# Changes to an antibody Fv against a bacterial nucleotidyl transferase domain

Target, a bacterial polymerase nucleotidyl transferase domain-containing protein: MPETKIIEVVKELNKIVKESYEGFIGSYLYGSQVKGTAHKESDIDIVLLFNSELTHRQERDLAGIIGNVEYKYDVFIDYHPYTMQQLKRNPFYYESVVEEGKYFDREAA

Starting Fv, with each chain numbered sequentially: VH: QVQLVQSGAEVAKPGTSVKLSCKASGYTFTSYYIQWVKQRPGQGLEWIGTINPESGRTGYAQKFQGKATLTADKSSKTVYMHLSSLASEDSAVYYCARDFYRRNNRGDYWGQGTSVTVSS VL: DIVMTQSHLSMSTSLGDPVSITCKASQDVKSPLAWYQQKPGQSPRRLIYSKRSKFIGVPDRFTGSGAGTDFTFTISSVQAEDLAVYYCQQRFDLPFTFGGGTKLEIK

Predicted complex (target, then binder):
Amino acid sequence: MPETKIIEVVKELNKIVKESYEGFIGSYLYGSQVKGTAHKESDIDIVLLFNSELTHRQERDLAGIIGNVEYKYDVFIDYHPYTMQQLKRNPFYYESVVEEGKYFDREAA
Amino acid sequence: QVQLVQSGAEVAKPGTSVKLSCKASGYTFTSYYIQWVKQRPGQGLEWIGTINPESGRTGYAQKFQGKATLTADKSSKTVYMHLSSLASEDSAVYYCARDFYRRNNRGDYWGQGTSVTVSS
Amino acid sequence: DIVMTQSHLSMSTSLGDPVSITCKASQDVKSPLAWYQQKPGQSPRRLIYSKRSKFIGVPDRFTGSGAGTDFTFTISSVQAEDLAVYYCQQRFDLPFTFGGGTKLEIK
Repeated sequence: MPETKIIEVVKELNKIVKESYEGFIGSYLYGSQVKGTAHKESDIDIVLLFNSELTHRQERDLAGIIGNVEYKYDVFIDYHPYTMQQLKRNPFYYESVVEEGKYFDREAA
Repeated sequence: QVQLVQSGAEVAKPGTSVKLSCKASGYTFTSYYIQWVKQRPGQGLEWIGTINPESGRTGYAQKFQGKATLTADKSSKTVYMHLSSLASEDSAVYYCARDFYRRNNRGDYWGQGTSVTVSS
Repeated sequence: DIVMTQSHLSMSTSLGDPVSITCKASQDVKSPLAWYQQKPGQSPRRLIYSKRSKFIGVPDRFTGSGAGTDFTFTISSVQAEDLAVYYCQQRFDLPFTFGGGTKLEIK
């Protein structure tokens, strides 16, 4: 079970991304924050799921959004904007993210 | 302290098989994947495959399909690689290494390597 | 398979100088591009696990960068212990292919 602060970070990020990106589907929180092995130096590992690949400009704008959230909460977010098709290209990553991760659909806020 | 201890050097005849081991300690065995990497003398690194010790799920490079088989034993915290139909090109050092897809940016840990020599 | 090309088999540099090692992917590999160091007689060690993300304890002089298909590993001030072969590896798609390696030599 992720800490309350981490859930707040993910929900706020979902809200901002939903408002800025029509193709946003939802996000997966995965890695140590989900497995119960997190410590104070742990990254927040997030996949941001989109219905189509982002343009270079869209990725640059997303980096700005992530940076603002990182600054507000004093956290480091290791984020990856992917389509489901891209995510499935690495079955180990798919397993860690989709099968073992925690999903926050676009309406989770 | 995290350790990956690999089995000893192997000398084998062409056409036979060997089973290499990689014993993990100092961490939760099922929380990390284990990858295997081949390095022929004086040459670069080559990814063989990866195993999830929790589920047993594996993935291999196509050239190692049918050559290498990865298995894991949770009770002994050991991953095994079986190499079949050995040929001269299988002579190499084989490394196991902890993969972090299931964990954060803490240390990268490798076994010491196992030398396999296939003599004709 | 995604081909990772390191165009320089070796590079010579002087202590204290910067050096950059390049790696080119045959297609866009997104974020999961790793860099490894292998010192003589030792096992490899992964330094960079996601373009520019470093493992804890990796010295500040090691950095990674890249865009599209072109990636760079930089040592800002080369030290004697940096004598090694450096490999890139993409981890976007199976198989997780390595580059051929670049040997760093100290003059």

All structures and changes in binding reported here were predicted, not measured.

## Mutant 1

Tyrosine in place of heavy-chain Ser55 (CDR-H2), threonine for light-chain Ser31 (CDR-L1) and asparagine for light-chain Tyr49 (framework) were together expected to make binding neither stronger nor weaker. The new tyrosine lay against the target's Glu95, and the threonine hydrogen-bonded to its His80 and Tyr82, but the old tyrosine's hydrogen bond to target Asp43 disappeared. Gains and losses may have cancelled. The starting sequence remained the working design.

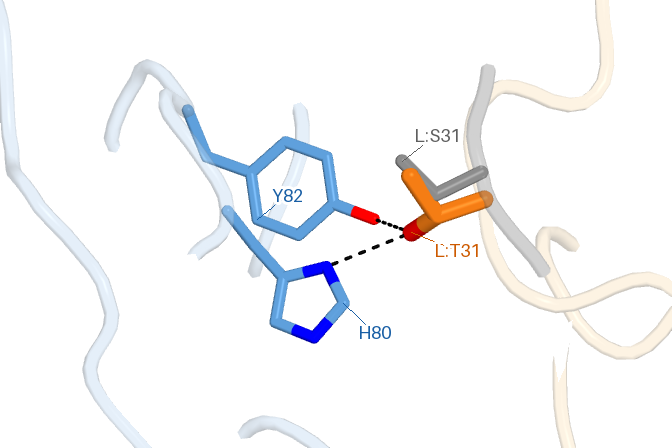
Threonine in place of light-chain Ser31 near target His80 and Tyr82, with the old side chain gray, the new one orange and target residues blue. The close-ups each come from a single predicted structure, whose polar contacts are dashed; the text follows the consensus of the predictions, so the two can differ.

## Mutant 2

The sequence with alanine in place of heavy-chain Asn52 (CDR-H2) bound about as tightly in the prediction, and was not kept. A hydrogen bond to target Glu95 gave way to packing on target Phe92, suggesting that the bond was replaceable.

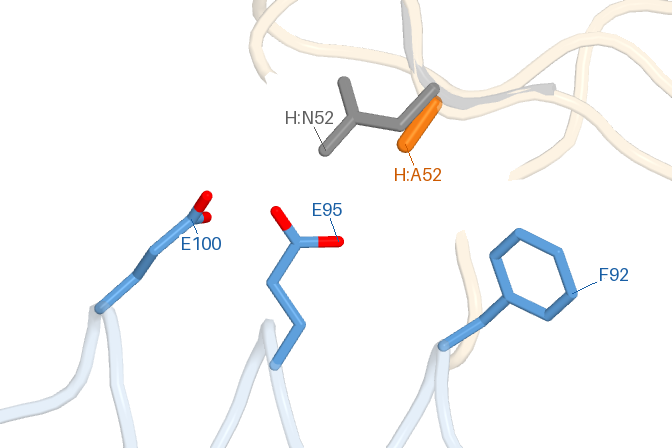
Alanine in place of heavy-chain Asn52, with target Phe92, Glu95 and Glu100.

## Mutant 3

With serine in place of light-chain Asp93 (CDR-L3), the predicted result was a large improvement, and this became the working design. Serine still rested against target Arg89, although the salt bridge was gone. Meanwhile, heavy-chain Arg102 gained packing on target Tyr30 and Gly31, and heavy-chain Arg103 on target Asp78, while some polar contacts elsewhere lapsed. The local contacts do not explain the gain; perhaps the smaller, neutral residue let the Fv seat differently.

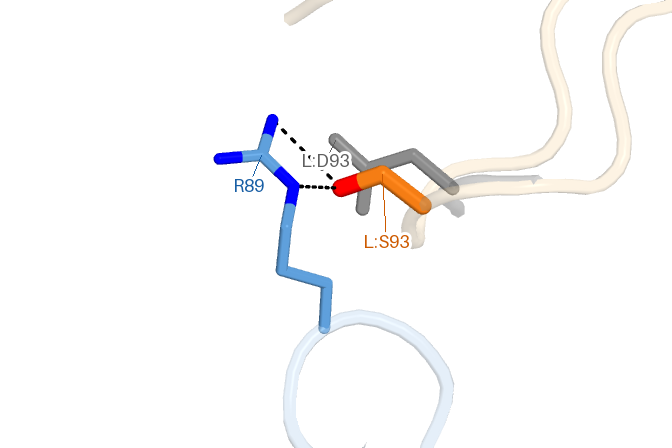
Serine in place of light-chain Asp93, beside target Arg89.

## Mutant 4

Leucine in place of heavy-chain Tyr33 (CDR-H1) seemed to leave predicted complex formation unaffected, and was not adopted. The tyrosine had packed on target Phe92 and hydrogen-bonded to its backbone and to target Glu95 and Ser96. Leucine kept only the packing, which was apparently enough.

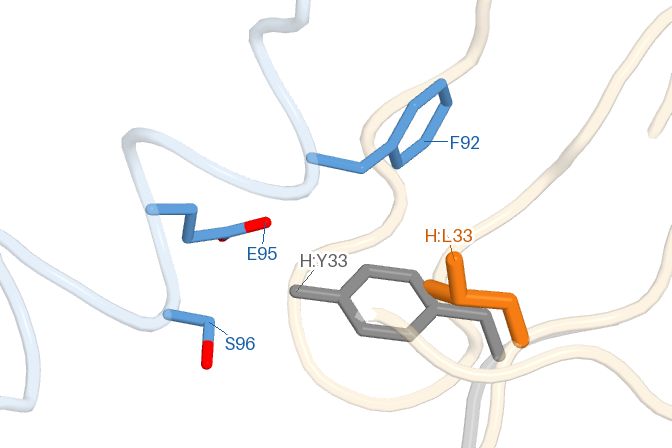
Leucine in place of heavy-chain Tyr33, with target Phe92, Glu95 and Ser96.

## Mutant 5

Valine in place of heavy-chain Asn52, glutamine for heavy-chain Arg57 (CDR-H2) and tryptophan for light-chain Leu94 (CDR-L3) were expected to weaken binding greatly, and were dropped. The complex could not be modelled reliably. Previously, the arginine had formed salt bridges with target Glu95 and Glu99, and the leucine had fitted against target Pro91 and Phe92. Tryptophan may have crowded that spot, but no single change can be blamed.

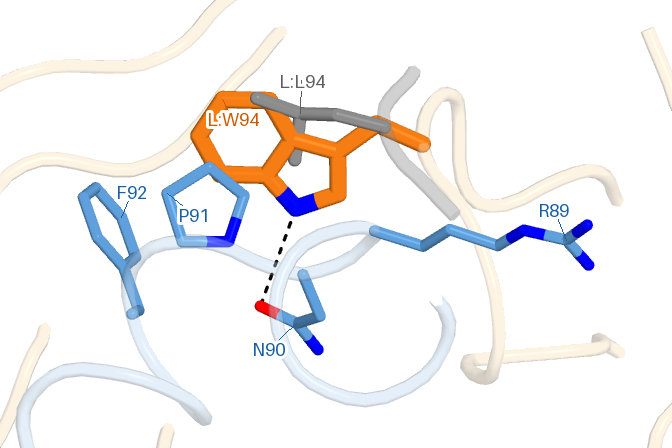
Tryptophan in place of light-chain Leu94, with target Arg89, Asn90, Pro91 and Phe92.

## Mutant 6

The sequence carrying aspartate in place of heavy-chain Ser55 and isoleucine for heavy-chain Arg103 (CDR-H3) bound more loosely in the model, and was set aside. Aspartate replaced a hydrogen bond to target Glu95 with a nearby like charge. The arginine had reached across target Asp43, Phe76 and Asp78, forming a salt bridge with Asp43, and had a backbone hydrogen bond to target Asp45. Isoleucine made no lasting contact. Both changes plausibly suited this acidic surface poorly.

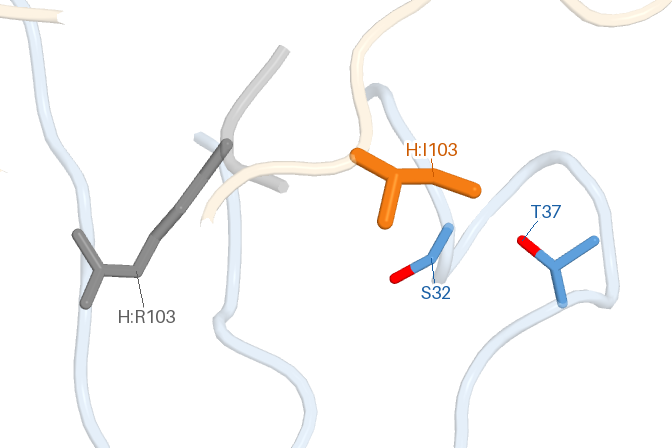
Isoleucine in place of heavy-chain Arg103, with target Ser32 and Thr37 and the old binder laid onto the new pose.

## Mutant 7

With arginine in place of heavy-chain Glu54, leucine for heavy-chain Arg57 and isoleucine for heavy-chain Thr58, all in CDR-H2, the prediction was an improvement, and this became the working design. Leucine gave up the salt bridges to target Glu95 and Glu99 but packed on target Phe92 and Glu95. The new arginine just reached target Glu100, and the isoleucine, like the threonine, only grazed Phe92. Nonpolar packing and the removal of an acid near the target's glutamates may both have helped.

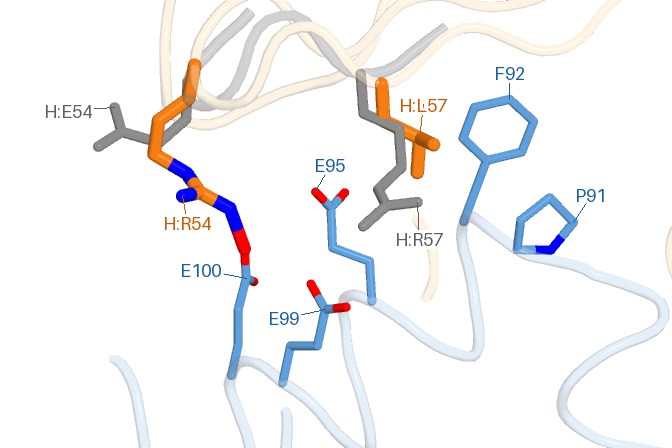
Leucine in place of heavy-chain Arg57 and arginine for heavy-chain Glu54, with target Pro91, Phe92, Glu95, Glu99 and Glu100.

## Mutant 8

Methionine in place of heavy-chain Leu57 appeared to make little difference to predicted complex formation, so leucine stayed. Methionine preserved the packing on target Phe92 and Glu95 and extended it to Pro91. Either flexible, nonpolar side chain seemed to serve.

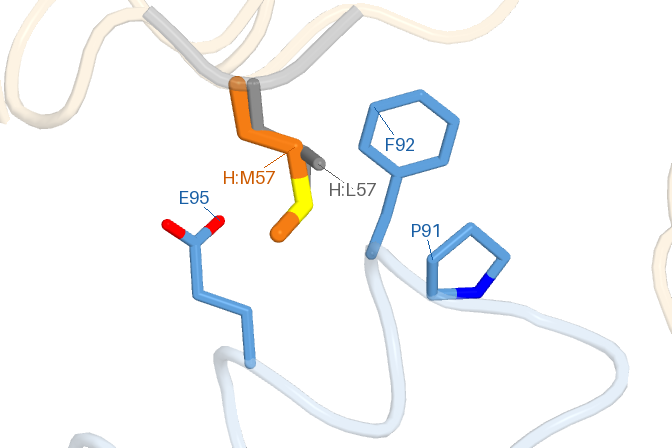
Methionine in place of heavy-chain Leu57, with target Pro91, Phe92 and Glu95.

## Mutant 9

Phenylalanine in place of heavy-chain Tyr33, serine for heavy-chain Gly59 (CDR-H2) and leucine for light-chain Arg91 (CDR-L3) were expected to weaken binding, and were not kept. Phenylalanine lost the tyrosine's hydrogen bonds, but leucine had done so in mutant 4 without penalty. The serine pressed on target Phe92, which light-chain Leu94 no longer packed against, and light-chain position 91 kept its backbone hydrogen bond to target Asn90. These contacts left the cause unclear.

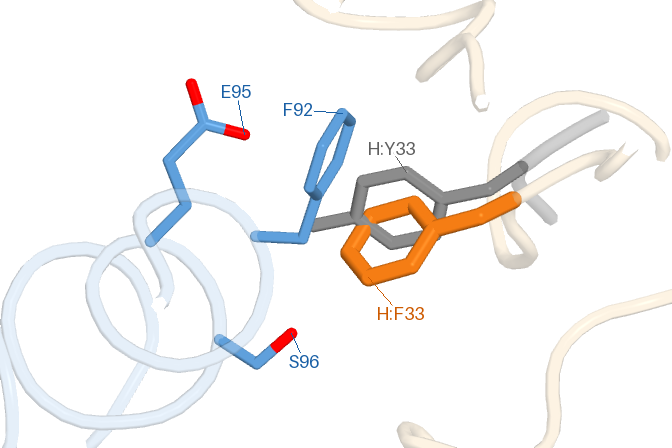
Phenylalanine in place of heavy-chain Tyr33, with target Phe92, Glu95 and Ser96.

## Mutant 10

The sequence with aspartate in place of heavy-chain Tyr33, histidine for heavy-chain Tyr101 (CDR-H3) and valine for light-chain Phe92 (CDR-L3) bound far more loosely in the prediction, and was discarded. Aspartate put a charge against the target's Phe92 and lost the tyrosine's hydrogen bonds. Histidine traded contact with target Tyr93 for Ser96. Valine could not match the phenylalanine's packing on target Tyr82, Gln86 and Arg89. Stripping these large rings together probably cost too much nonpolar surface.

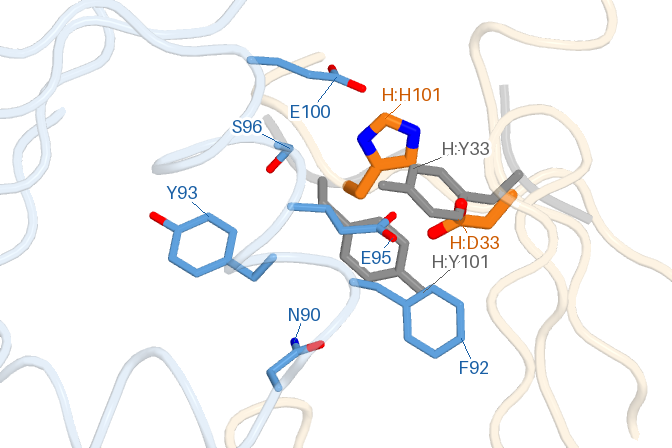
Histidine in place of heavy-chain Tyr101 and aspartate for heavy-chain Tyr33, with target Asn90, Phe92, Tyr93, Glu95, Ser96 and Glu100.

## Mutant 11

With phenylalanine in place of heavy-chain Leu57 and tryptophan for light-chain Ser93, the predicted result was severe impairment, and neither was retained. No trustworthy arrangement of the complex emerged. The leucine had lain against target Phe92 and Glu95, and the serine against target Arg89, so either rigid ring may have been too bulky.

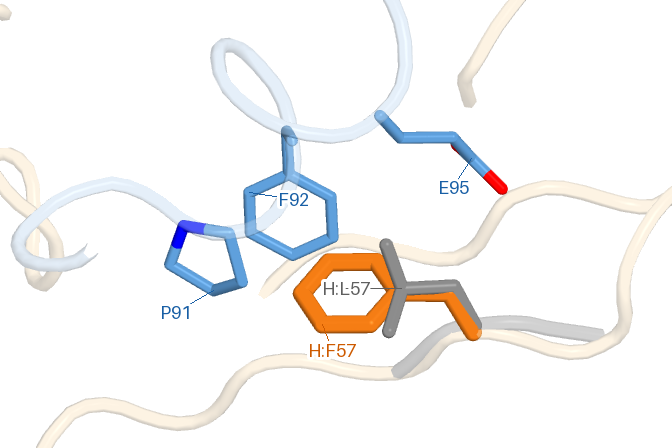
Phenylalanine in place of heavy-chain Leu57, laid onto the earlier design's pose, with target Pro91, Phe92 and Glu95.

## Mutant 12

Glutamate in place of heavy-chain Arg54, phenylalanine for heavy-chain Tyr101 and tyrosine for light-chain Leu94 seemed to disfavor the modelled complex, and the working design stood. Phenylalanine still packed on target Phe92 and Tyr93, adding Asn90, while the new tyrosine kept the leucine's contacts. Glutamate lost the slight contact with target Glu100. Restoring an acid there may have hurt, as may the extra bulk in CDR-L3.

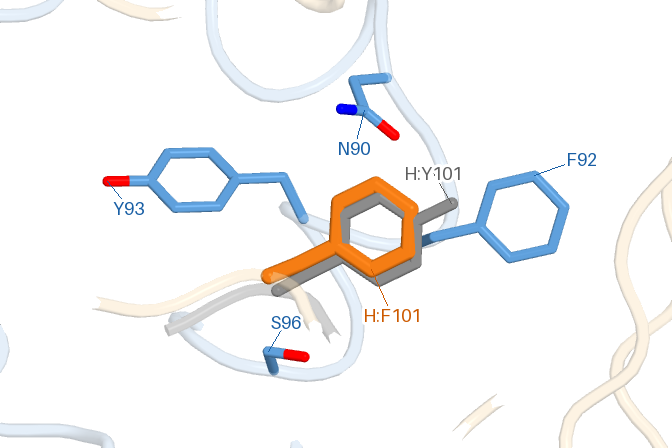
Phenylalanine in place of heavy-chain Tyr101, with target Asn90, Phe92, Tyr93 and Ser96.

## Mutant 13

Serine in place of light-chain Arg91 and valine for light-chain Leu94 were expected to strengthen binding, and both entered the working design. The backbone hydrogen bonds to target Asn90 and Arg89 survived, and valine packed on target Pro91 but no longer on Phe92. Neither position gained a contact to explain the result. Smaller side chains may have eased the loop's fit, consistent with the poorer mutants carrying tryptophan or tyrosine at light-chain position 94.

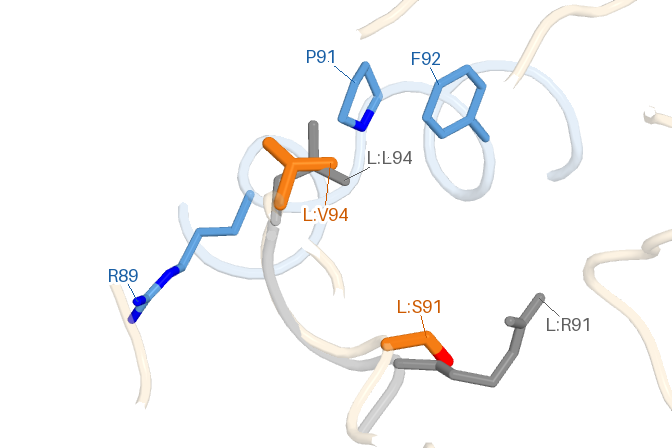
Valine in place of light-chain Leu94 and serine for light-chain Arg91, with target Arg89, Pro91 and Phe92.

## Mutant 14

The sequence containing valine in place of light-chain Ser50 (CDR-L2) bound more loosely in the model, so serine stayed. Only a glancing contact with target His80 was lost locally. Farther off, despite a new salt bridge from light-chain Arg52 to target Asp78, heavy-chain Trp47 left target Phe92, heavy-chain Tyr101 left target Tyr93, and heavy-chain Arg103 lost its backbone hydrogen bond to target Asp45. The branched side chain may have shifted the whole fit.

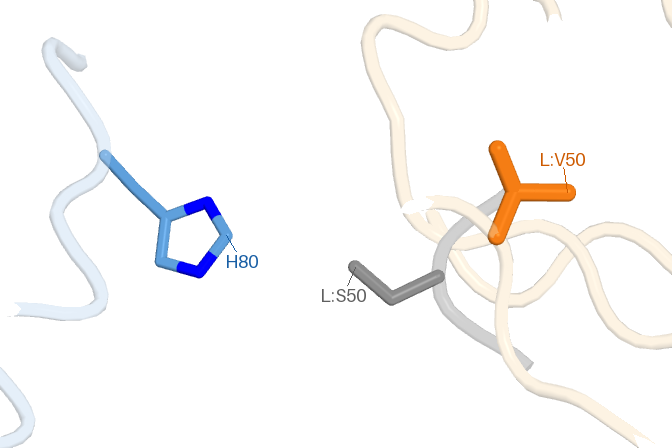
Valine in place of light-chain Ser50, near target His80.

## Mutant 15

With alanine in place of light-chain Pro32 (CDR-L1), the prediction was essentially no change, and proline was kept. It had only brushed target Tyr82, so presumably there was little to lose. Nearby, light-chain Lys30 exchanged its salt bridge to target Glu53 for a hydrogen bond to the backbone of target Pro81.

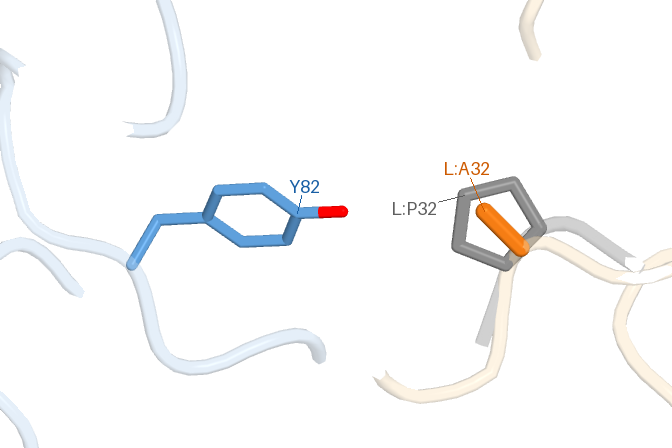
Alanine in place of light-chain Pro32, near target Tyr82.

## Mutant 16

Serine in place of heavy-chain Tyr33, glutamate for heavy-chain Asn52 and leucine for light-chain Lys30 (CDR-L1) seemed to disfavor the modelled complex strongly, and were rejected. Serine lost even the packing on target Phe92. Glutamate brought negative charge close to target Glu95 and Glu100. Leucine stayed on target Tyr82 but forfeited the lysine's salt bridges to target Glu53 and Glu59. Any of these could have contributed.

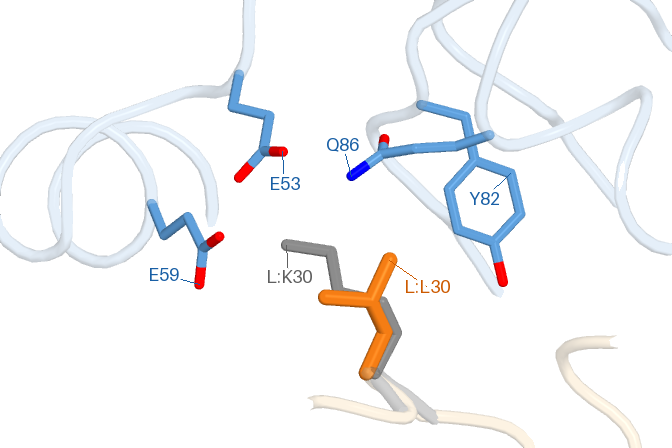
Leucine in place of light-chain Lys30, with target Glu53, Glu59, Tyr82 and Gln86.

## The final design and what the target favors

Mutant 13 was the best overall, predicted to bind far better than the start. It carried heavy-chain Arg54, Leu57 and Ile58 and light-chain Ser91, Ser93 and Val94.

Final sequence: VH: QVQLVQSGAEVAKPGTSVKLSCKASGYTFTSYYIQWVKQRPGQGLEWIGTINPRSGLIGYAQKFQGKATLTADKSSKTVYMHLSSLASEDSAVYYCARDFYRRNNRGDYWGQGTSVTVSS VL: DIVMTQSHLSMSTSLGDPVSITCKASQDVKSPLAWYQQKPGQSPRRLIYSKRSKFIGVPDRFTGSGAGTDFTFTISSVQAEDLAVYYCQQSFSVPFTFGGGTKLEIK

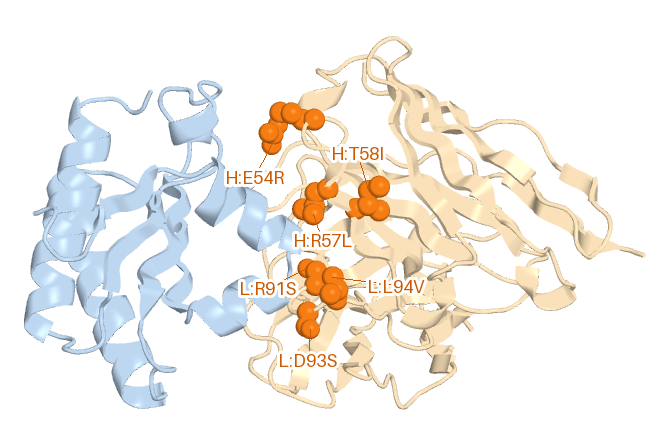
The whole final complex, with the target pale blue, the binder pale orange and side chains that differ from the start as orange spheres.

The predictions favored nonpolar cover for the target's helical Phe92, supplied chiefly by heavy-chain Tyr33, Trp47, Leu57 and Tyr101 and light-chain Phe96. Leucine also served at heavy-chain position 33, and methionine at 57. Along target Arg89 to Pro91, they favored compact residues at light-chain positions 91, 93 and 94, with backbone hydrogen bonds doing much of the gripping and light-chain Phe92 spanning target Tyr82, Gln86 and Arg89. Serine at light-chain position 93 was the only gain traced to a single change.

Around this core, the models favored positive charge facing the target's acids: heavy-chain Arg54 at Glu100, heavy-chain Arg103 at Asp43, and light-chain Lys30 at Glu53 and Glu59. Salt bridges were not always worth keeping, however, since predicted gains accompanied their loss at light-chain 93 and heavy-chain 57.

The predictions argued against valine at light-chain position 50 and, from combined changes only, against acids in CDR-H2 near target Glu95 and Glu100, small polar residues at heavy-chain 33, and bulky rings at heavy-chain 57 or light-chain 93 and 94.